# Reshaping an antibody interface against a PqqD family protein

The target was a PqqD family protein from Rothia, possibly a single domain of it. Its site was an acidic surface of helices and loops with hydrophobic side chains among the charges, and the binder was an antibody Fv.

Target sequence: MEKQIDPLYLRAEHTAFVYETDLDDSQEGSDKLYLANLLTSELLVLEGSGPVIWDLLDEPKTANTLMTQVAETFEVSVETVEGPVLSFLSSLENQGFVQH

Starting binder: VH: EVQLQESGPSLVKPSQTLSLTCSVTGDSITSGYWSWIRKFPGNKLEYMGYISDSGSTYYHPSLKSRISITRDTSKNQYYLQLNSVTTEDTATYYCASLARGVWGAGTTVTVSS VL: DIVLTQSPATLSVTPGDSVSLSCRASQSVGRILHWYQQKSHESPRLLIKYTSFRASGIPSRFSGSGSGTDFTLSINSVETEDFGMYFCQQRYKSPNTFGGGTKLEIK

The two are predicted to dock like this:
């Protein structure tokens, strides 16, 4: 059988990020993560599961490895996270925050 | 409301197999991940492993040669087996659903001659 | 393995004091860090998930902050029921690991 080499996804270079809770201790329960592309000035706010998926991309990973880790972290099936993870990767790549 | 309860022997002799049962009520063990965690004398916690919704398992590397986690979905129970125990395996054993934040009451197992 | 170092090991306070408990990771765990409380003769109780989200039923006097390697659990105006052990846990990278704990005790 032909083996398919899955590309490694990683955070794009020149991306800065900060969690809202690191800026203001009065922001209890905030899940916001602010991303900035320092070359283009593109700005993005991640909420919900997005910040967790971003955390797991601190090292390069295939989409399959990332899905497995996200599923393990949330303790849900891989099928549950497949759509959200692939959408996350596609969306952030289109906006210049993720590359492969 | 999800509840977990450990059961099994409180005393096991060295070199024997420690076997524990976790009985789950309030949800199916085919939903989510189900873990075993132990707390040693001195309050050190060790994550032992899990069984997933699909029945796949993960084991802590230091235990991989002697641990087995299995389940019986018809009884809504999952199990811990730890082979070749020593006195260093004396601990309180918990079953847990970490994502739900729910732990069993724990069962203390002493490994002694 | 990712080592979580909690400090102080013991914290003695009077009810009404506000306190902060530290958890430091040997490498970045992003925000995938959780806090548990364990009182004597009880099982652990989840307090804070993903650094800053209070679990269901947890009073607002508990809060969490941090990212990467440096995390804090804060208790504003400690109540008598808050005394016990506090553990952090990372679930970023296998094996999942716990900190050594901080004992919160009455002064």
């Amino acid at each position: 059988m032909e083996k398919q080499i899955d590309p490694l996804y990683l955070r794009a270079e020149h991306t800065a990020f900060v969690y809202e809770t690191d800026l203001d201790d009065s922001q209890e329960g905030s899940d916001k993560l602010y991303l900035a592309n320092l070359l283009t000035s593109e700005l993005l706010v991640l909420e919900g599961s997005g910040p967790v998926i971003w955390d797991l991309l601190d090292e390069p990973k295939t989409a399959n490895t990332l899905m497995t880790q996200v599923a393990e972290t949330f303790e849900v099936s891989v099928e549950t996270v497949e759509g959200p993870v692939l959408s996350f990767l596609s969306s952030l790549e289109n906006q210049g925050f993720v590359q492969h | 409301e999800v509840q977990l309860q450990e059961s099994g022997p409180s005393l096991v002799k060295p070199s024997q197999t420690l076997s524990l049962t976790c009985s789950v009520t309030g949800d199916s063990i085919t939903s989510g991940y189900w873990s075993w965690i132990r707390k040693f004398p001195g309050n050190k916690l060790e994550y032992m492993g899990y069984i997933s919704d699909s029945g796949s398992t993960y084991y802590h590397p230091s235990l991989k040669s002697r641990i087995s986690i299995t389940r019986d979905t018809s009884k809504n129970q999952y199990y811990l087996q730890l082979n070749s125990v020593t006195t260093e395996d004396t601990a309180t054993y918990y079953c847990a659903s970490l994502a739900r934040g729910v732990w069993g009451a724990g069962t203390t197992v002493t490994v002694s001659s | 393995d990712i080592v979580l170092t909690q400090s102080p090991a013991t914290l003695s306070v009077t009810p009404g004091d506000s306190v902060s408990l530290s958890c430091r990771a040997s490498q970045s765990v992003g925000r995938i860090l959780h806090w548990y409380q364990q009182k004597s003769h009880e099982s652990p109780r989840l307090l804070i998930k993903y650094t800053s989200f209070r679990a269901s039923g947890i009073p607002s006097r508990f809060s969490g902050s941090g990212s990467g390697t440096d995390f804090t659990l804060s208790i504003n105006s400690v109540e008598t029921e808050d005394f016990g052990m506090y553990f952090c846990q990372q679930r970023y990278k296998s094996p999942n690991t716990f900190g050594g704990g901080t004992k919160l005790e009455i002064k």

All structures and binding effects described here came from prediction, not from laboratory measurement. Each candidate was compared with the reference, the best design up to that point. Numbering runs sequentially along each chain, and residues without a heavy-chain or light-chain label belong to the target.

## The light-chain loops and the target's helices

Introduced into this binder, light-chain I32F was a predicted setback. This CDR-L1 isoleucine had rested against Val52, Asp55, Leu56 and Thr73, whereas phenylalanine touched only Asp55 and Leu56. Neighboring light-chain Arg31 also lost its hydrogen bonds, suggesting that the ring fitted poorly between the helices.

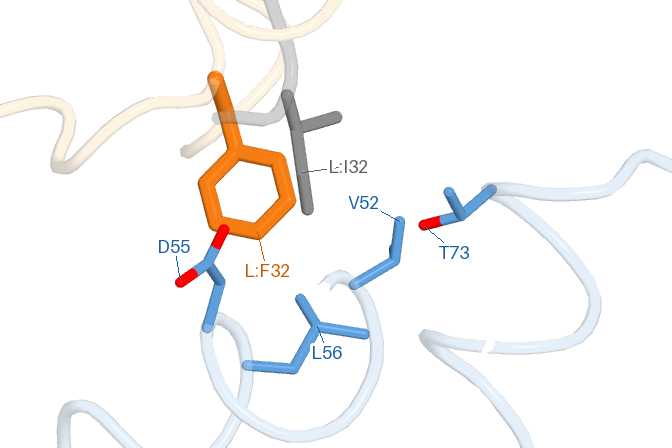
Light-chain I32F, with the old side chain in gray, the new one in orange, and target Val52, Asp55, Leu56 and Thr73 in blue. Dashes in these pictures mark polar contacts in a single prediction; some don't hold up in repeat predictions, and the text doesn't count them.

Light-chain R91Y, in CDR-L3, had a neutral influence on modelled binding. Arginine had formed a salt bridge with Glu75 and a hydrogen bond to the Thr73 backbone. Tyrosine hydrogen-bonded to Glu75 and leaned on Glu72, so a positive charge seemed dispensable here.

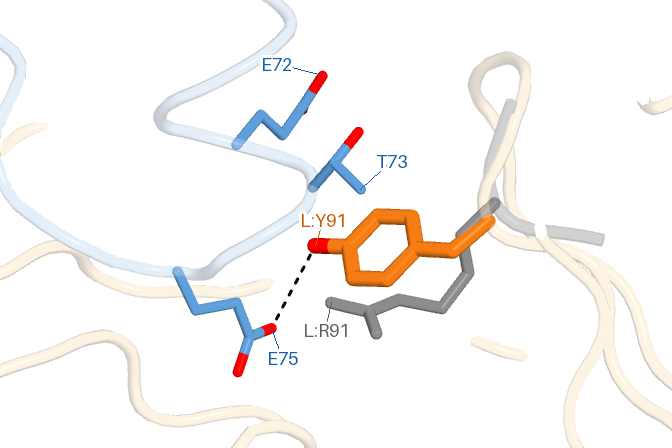
Light-chain R91Y beside target Glu72, Thr73 and Glu75.

The candidate with heavy-chain I29L and L98D plus light-chain S94D was expected to bind far more weakly than the reference. No reliable pose emerged. Of the original residues, only heavy-chain Leu98 had made a firm contact, through its backbone to Glu75. Adding aspartates near Glu72 and Glu75 may have caused repulsion, though no swap was tested alone.

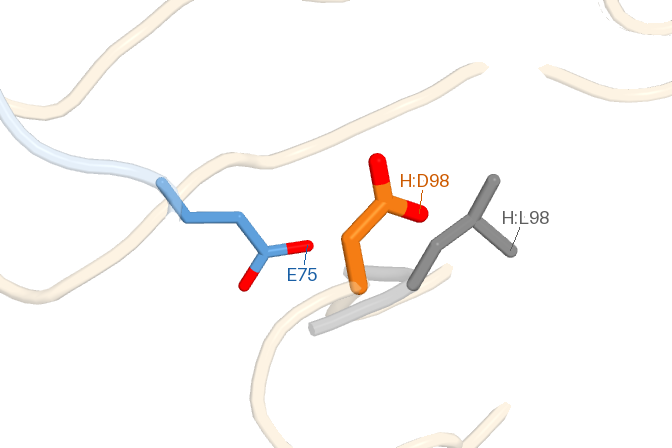
Heavy-chain L98D with target Glu75.

The computed consequence of light-chain Y92Q was preserved binding. Glutamine gave up tyrosine's packing on Leu56 and Asp58, but kept a hydrogen bond to Asp58 and added one to the Asp55 backbone. Polar contacts apparently compensated for the ring, and the starting design remained the reference.

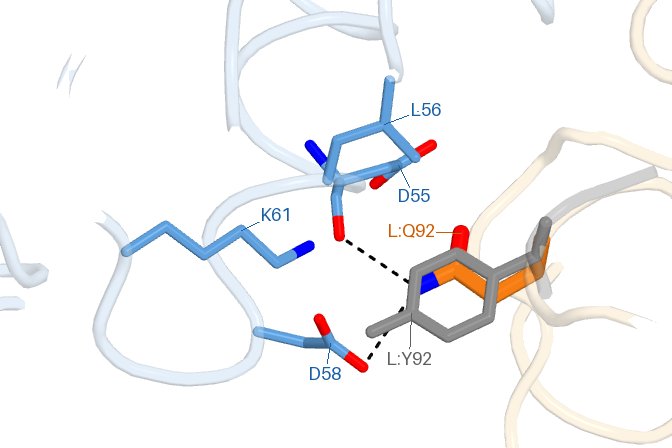
Light-chain Y92Q near target Asp55, Leu56, Asp58 and Lys61.

## Both flanks of the site

Introduced together, heavy-chain Y33L and light-chain G30E and R54S were a large predicted setback. Leucine kept tyrosine's contacts with Glu75 and Val76 but missed Glu72. Glutamate brought negative charge close to Asp55 and Asp58, and serine forfeited arginine's salt bridge with Glu28. Any of these could have contributed.

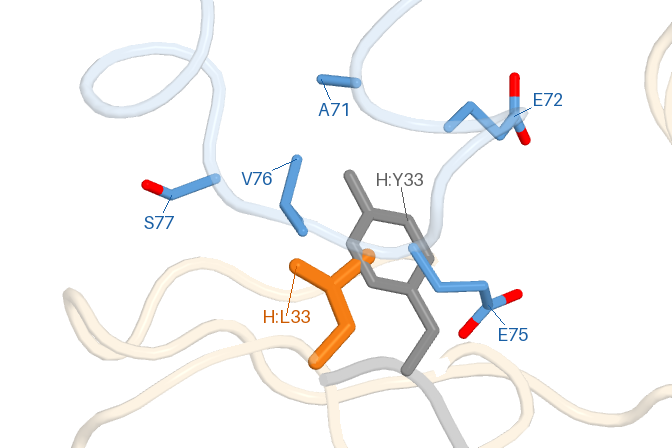
Heavy-chain Y33L among target Ala71, Glu72, Glu75, Val76 and Ser77.

Heavy-chain A99P with light-chain S52Y and F53H strongly disfavored binding in the model, which could not place the antibody with confidence. Heavy-chain Ala99 had hydrogen-bonded to Glu75 through its backbone, and proline lacks the amide hydrogen for such a bond. The light-chain swaps also altered residues that had met the Gly29–Asp31 loop, leaving the cause unresolved.

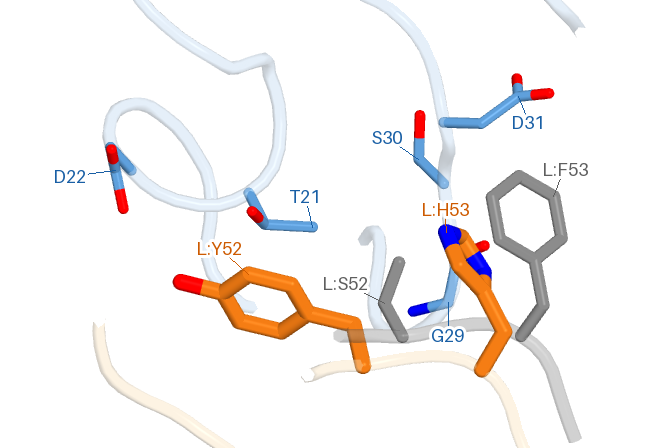
Light-chain S52Y and F53H near target Thr21, Asp22, Gly29, Ser30 and Asp31.

The candidate carrying heavy-chain Y50N and light-chain G30R and K93Y was predicted to bind much more weakly. Arginine gained salt bridges with Asp58 and Glu59. However, asparagine lost the old tyrosine's hold on Glu72, and replacing lysine removed its bridge to Glu59. The new charge pairs evidently did not rescue the combination.

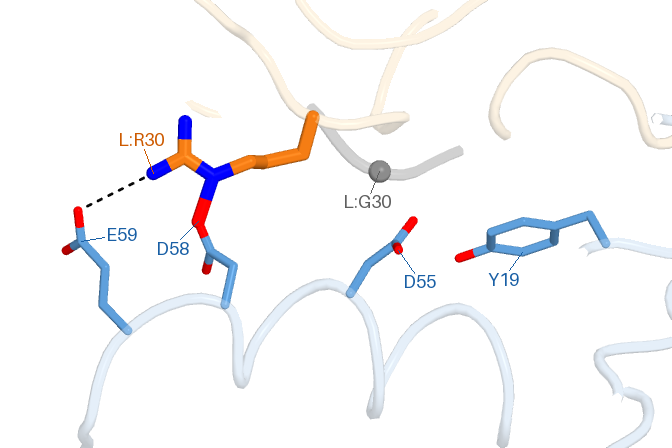
Light-chain G30R with target Tyr19, Asp55, Asp58 and Glu59.

The modelled consequence of heavy-chain Y33L and D53S with light-chain R91F was greatly weakened binding, without a trustworthy pose. The original residues had together covered Glu72, Thr73 and Glu75 through Ser77, so disturbing that stretch from several sides may have been too much.

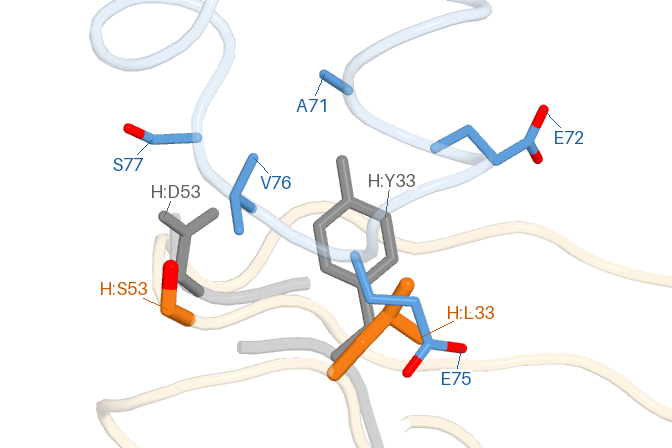
Heavy-chain Y33L and D53S, laid onto the earlier design's pose, with target Ala71, Glu72, Glu75, Val76 and Ser77.

## CDR-L1 and CDR-L2 around Asp55 and Tyr19

Introduced alone, light-chain G30A was a predicted improvement and became the reference. Glycine had only grazed Tyr19 and Asp55, while alanine packed against Asp58. Light-chain Arg31 gained a salt bridge with Asp55, and heavy-chain Tyr33 a backbone hydrogen bond with Glu75, although the heavy-chain tyrosines lost contact with Glu72. The methyl group may have steadied the loop without adding bulk or charge.

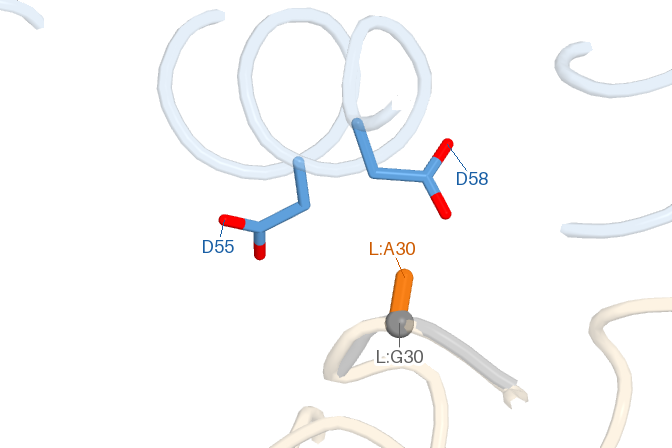
Light-chain G30A, with the old binder laid onto the new pose, beside target Asp55 and Asp58.

Light-chain A30W, F53Y and S94Y together disfavored predicted binding. Tryptophan reached beyond Asp58 to Arg11, Phe17 and Asp55, and light-chain Tyr94 packed on Glu72. But the pose shifted, the Asp55 salt bridge vanished, and light-chain Tyr53 lost phenylalanine's packing on Tyr19, Asp31 and Pro51. The added bulk perhaps displaced more useful contacts.

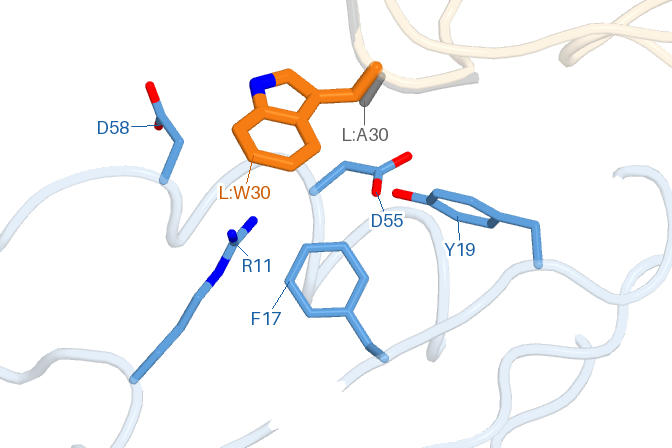
Light-chain A30W, with the old binder laid onto the new pose, among target Arg11, Phe17, Tyr19, Asp55 and Asp58.

The light-chain F53G candidate was expected to bind more weakly than the reference. Glycine merely brushed Gly29, abandoning Tyr19, Asp31 and Pro51, and the Asp55 salt bridge disappeared again. This single swap suggested that the phenyl ring helped seat the light chain.

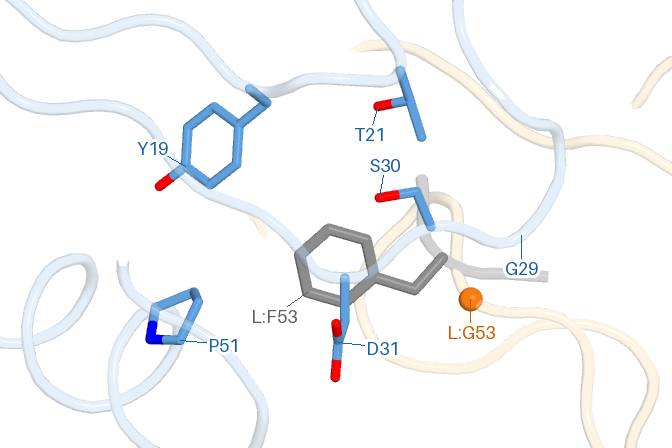
Light-chain F53G near target Tyr19, Thr21, Gly29, Ser30, Asp31 and Pro51.

## The heavy-chain loops along Glu75 to Ser77

The computed consequence of heavy-chain Y33L and D53G with light-chain S52G was sharply weakened binding. Leucine retained Glu75 but lost Val76, while the glycines surrendered packing on Ser77 and a hydrogen bond to Thr21, respectively. Trimming these side chains probably loosened both flanks.

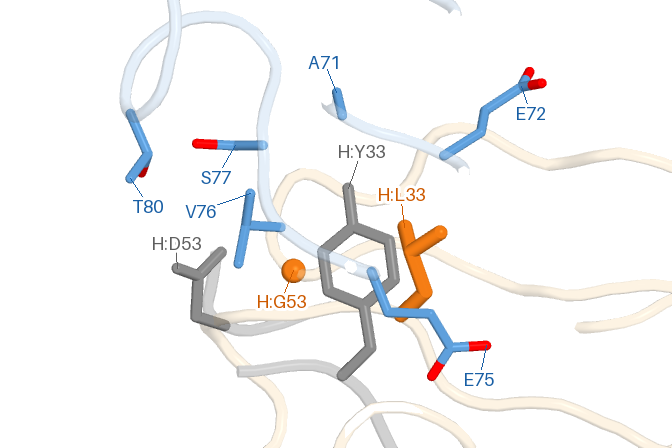
Heavy-chain Y33L and D53G with target Ala71, Glu72, Glu75, Val76, Ser77 and Thr80.

Introduced by itself, heavy-chain D53E in CDR-H2 was a neutral change for predicted binding, and the reference stayed. Aspartate had simply touched Ser77, whereas the longer glutamate hydrogen-bonded to it and reached Val76. The contacts did not explain why this brought no gain.

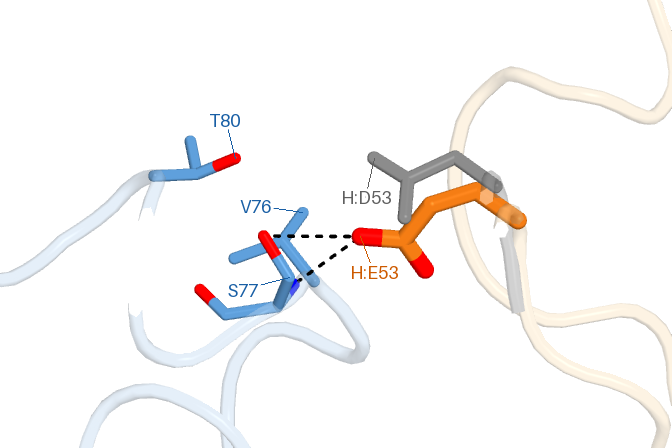
Heavy-chain D53E beside target Val76, Ser77 and Thr80.

Heavy-chain G32S, in CDR-H1, favored modelled binding and was carried forward. Glycine had hardly met Glu75, but serine hydrogen-bonded to its backbone. The heavy-chain tyrosines regained Glu72, and heavy-chain Ala99 packed on Phe74. A small polar side chain seemed well suited to this accessible stretch of backbone.

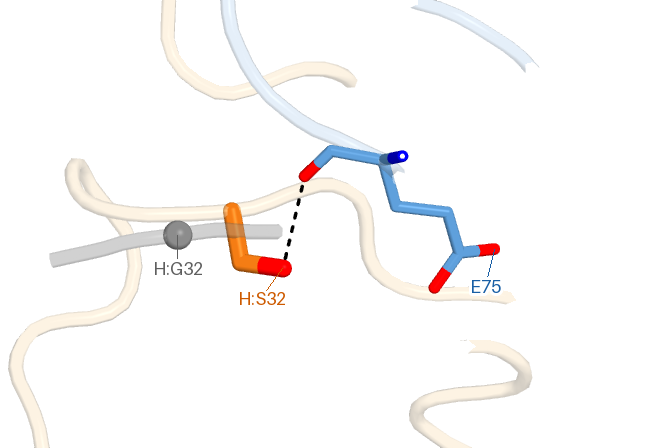
Heavy-chain G32S with target Glu75.

The candidate adding heavy-chain D53E and L98I and light-chain R91I was predicted to bind more strongly and became the reference. Glutamate touched Ser77 as aspartate had, and heavy-chain Ile98 kept the backbone hydrogen bond to Glu75. Light-chain Ile91 lost arginine's bond to Thr73 and made no steady contact. These contacts did not account for the gain, and no single swap could be credited.

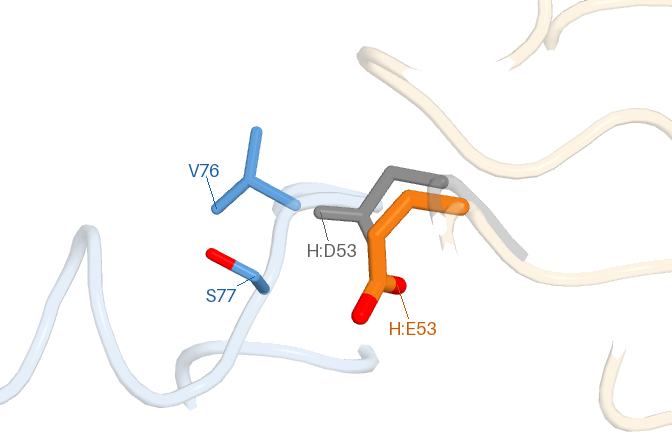
Heavy-chain D53E next to target Val76 and Ser77.

## The interface as a whole

That candidate was the best overall, with a confidently modelled interface and far better predicted binding than the start. It carried heavy-chain G32S, D53E and L98I and light-chain G30A and R91I.

Final binder: VH: EVQLQESGPSLVKPSQTLSLTCSVTGDSITSSYWSWIRKFPGNKLEYMGYISESGSTYYHPSLKSRISITRDTSKNQYYLQLNSVTTEDTATYYCASIARGVWGAGTTVTVSS VL: DIVLTQSPATLSVTPGDSVSLSCRASQSVARILHWYQQKSHESPRLLIKYTSFRASGIPSRFSGSGSGTDFTLSINSVETEDFGMYFCQQIYKSPNTFGGGTKLEIK

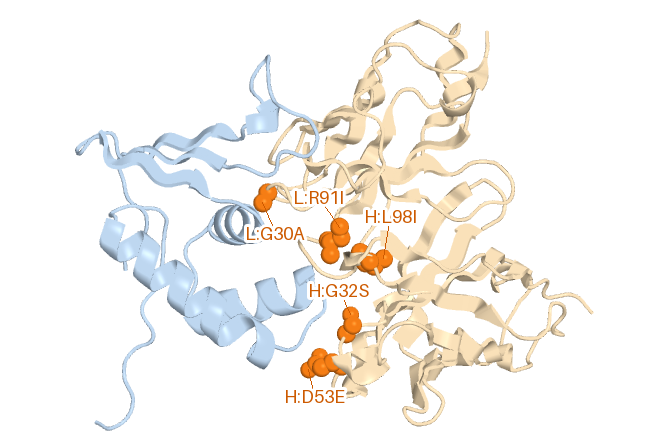
The final complex, with the target in pale blue, the binder in pale orange, and side chains that differ from the start as orange spheres.

The predictions favored surrounding Glu75 with hydrogen bonds, from a small polar heavy-chain Ser32 and the backbones of heavy-chain Tyr33, Ile98 and Ala99. Heavy-chain Tyr33 and Tyr50 also held Glu72, and every combination replacing either fared much worse, though neither was changed alone.

On the other flank, the models preferred a small light-chain Ala30 against Asp58, a positive light-chain Arg31 at Asp55, and an aliphatic light-chain Ile32 against Leu56. Aromatic light-chain Phe53 covered Tyr19 and Pro51, while light-chain Tyr50, never varied, covered Val52, Thr73 and Phe74. Light-chain positions 91 and 92 were more tolerant.

The clearest things to avoid were phenylalanine at light-chain position 32 and glycine at light-chain position 53. Combined swaps also cautioned against new acids beside the target's carboxylates, proline at heavy-chain position 99, and bulk at light-chain position 30. Acidic as the target was, the predictions rewarded close fit and backbone hydrogen bonding more consistently than added positive charge.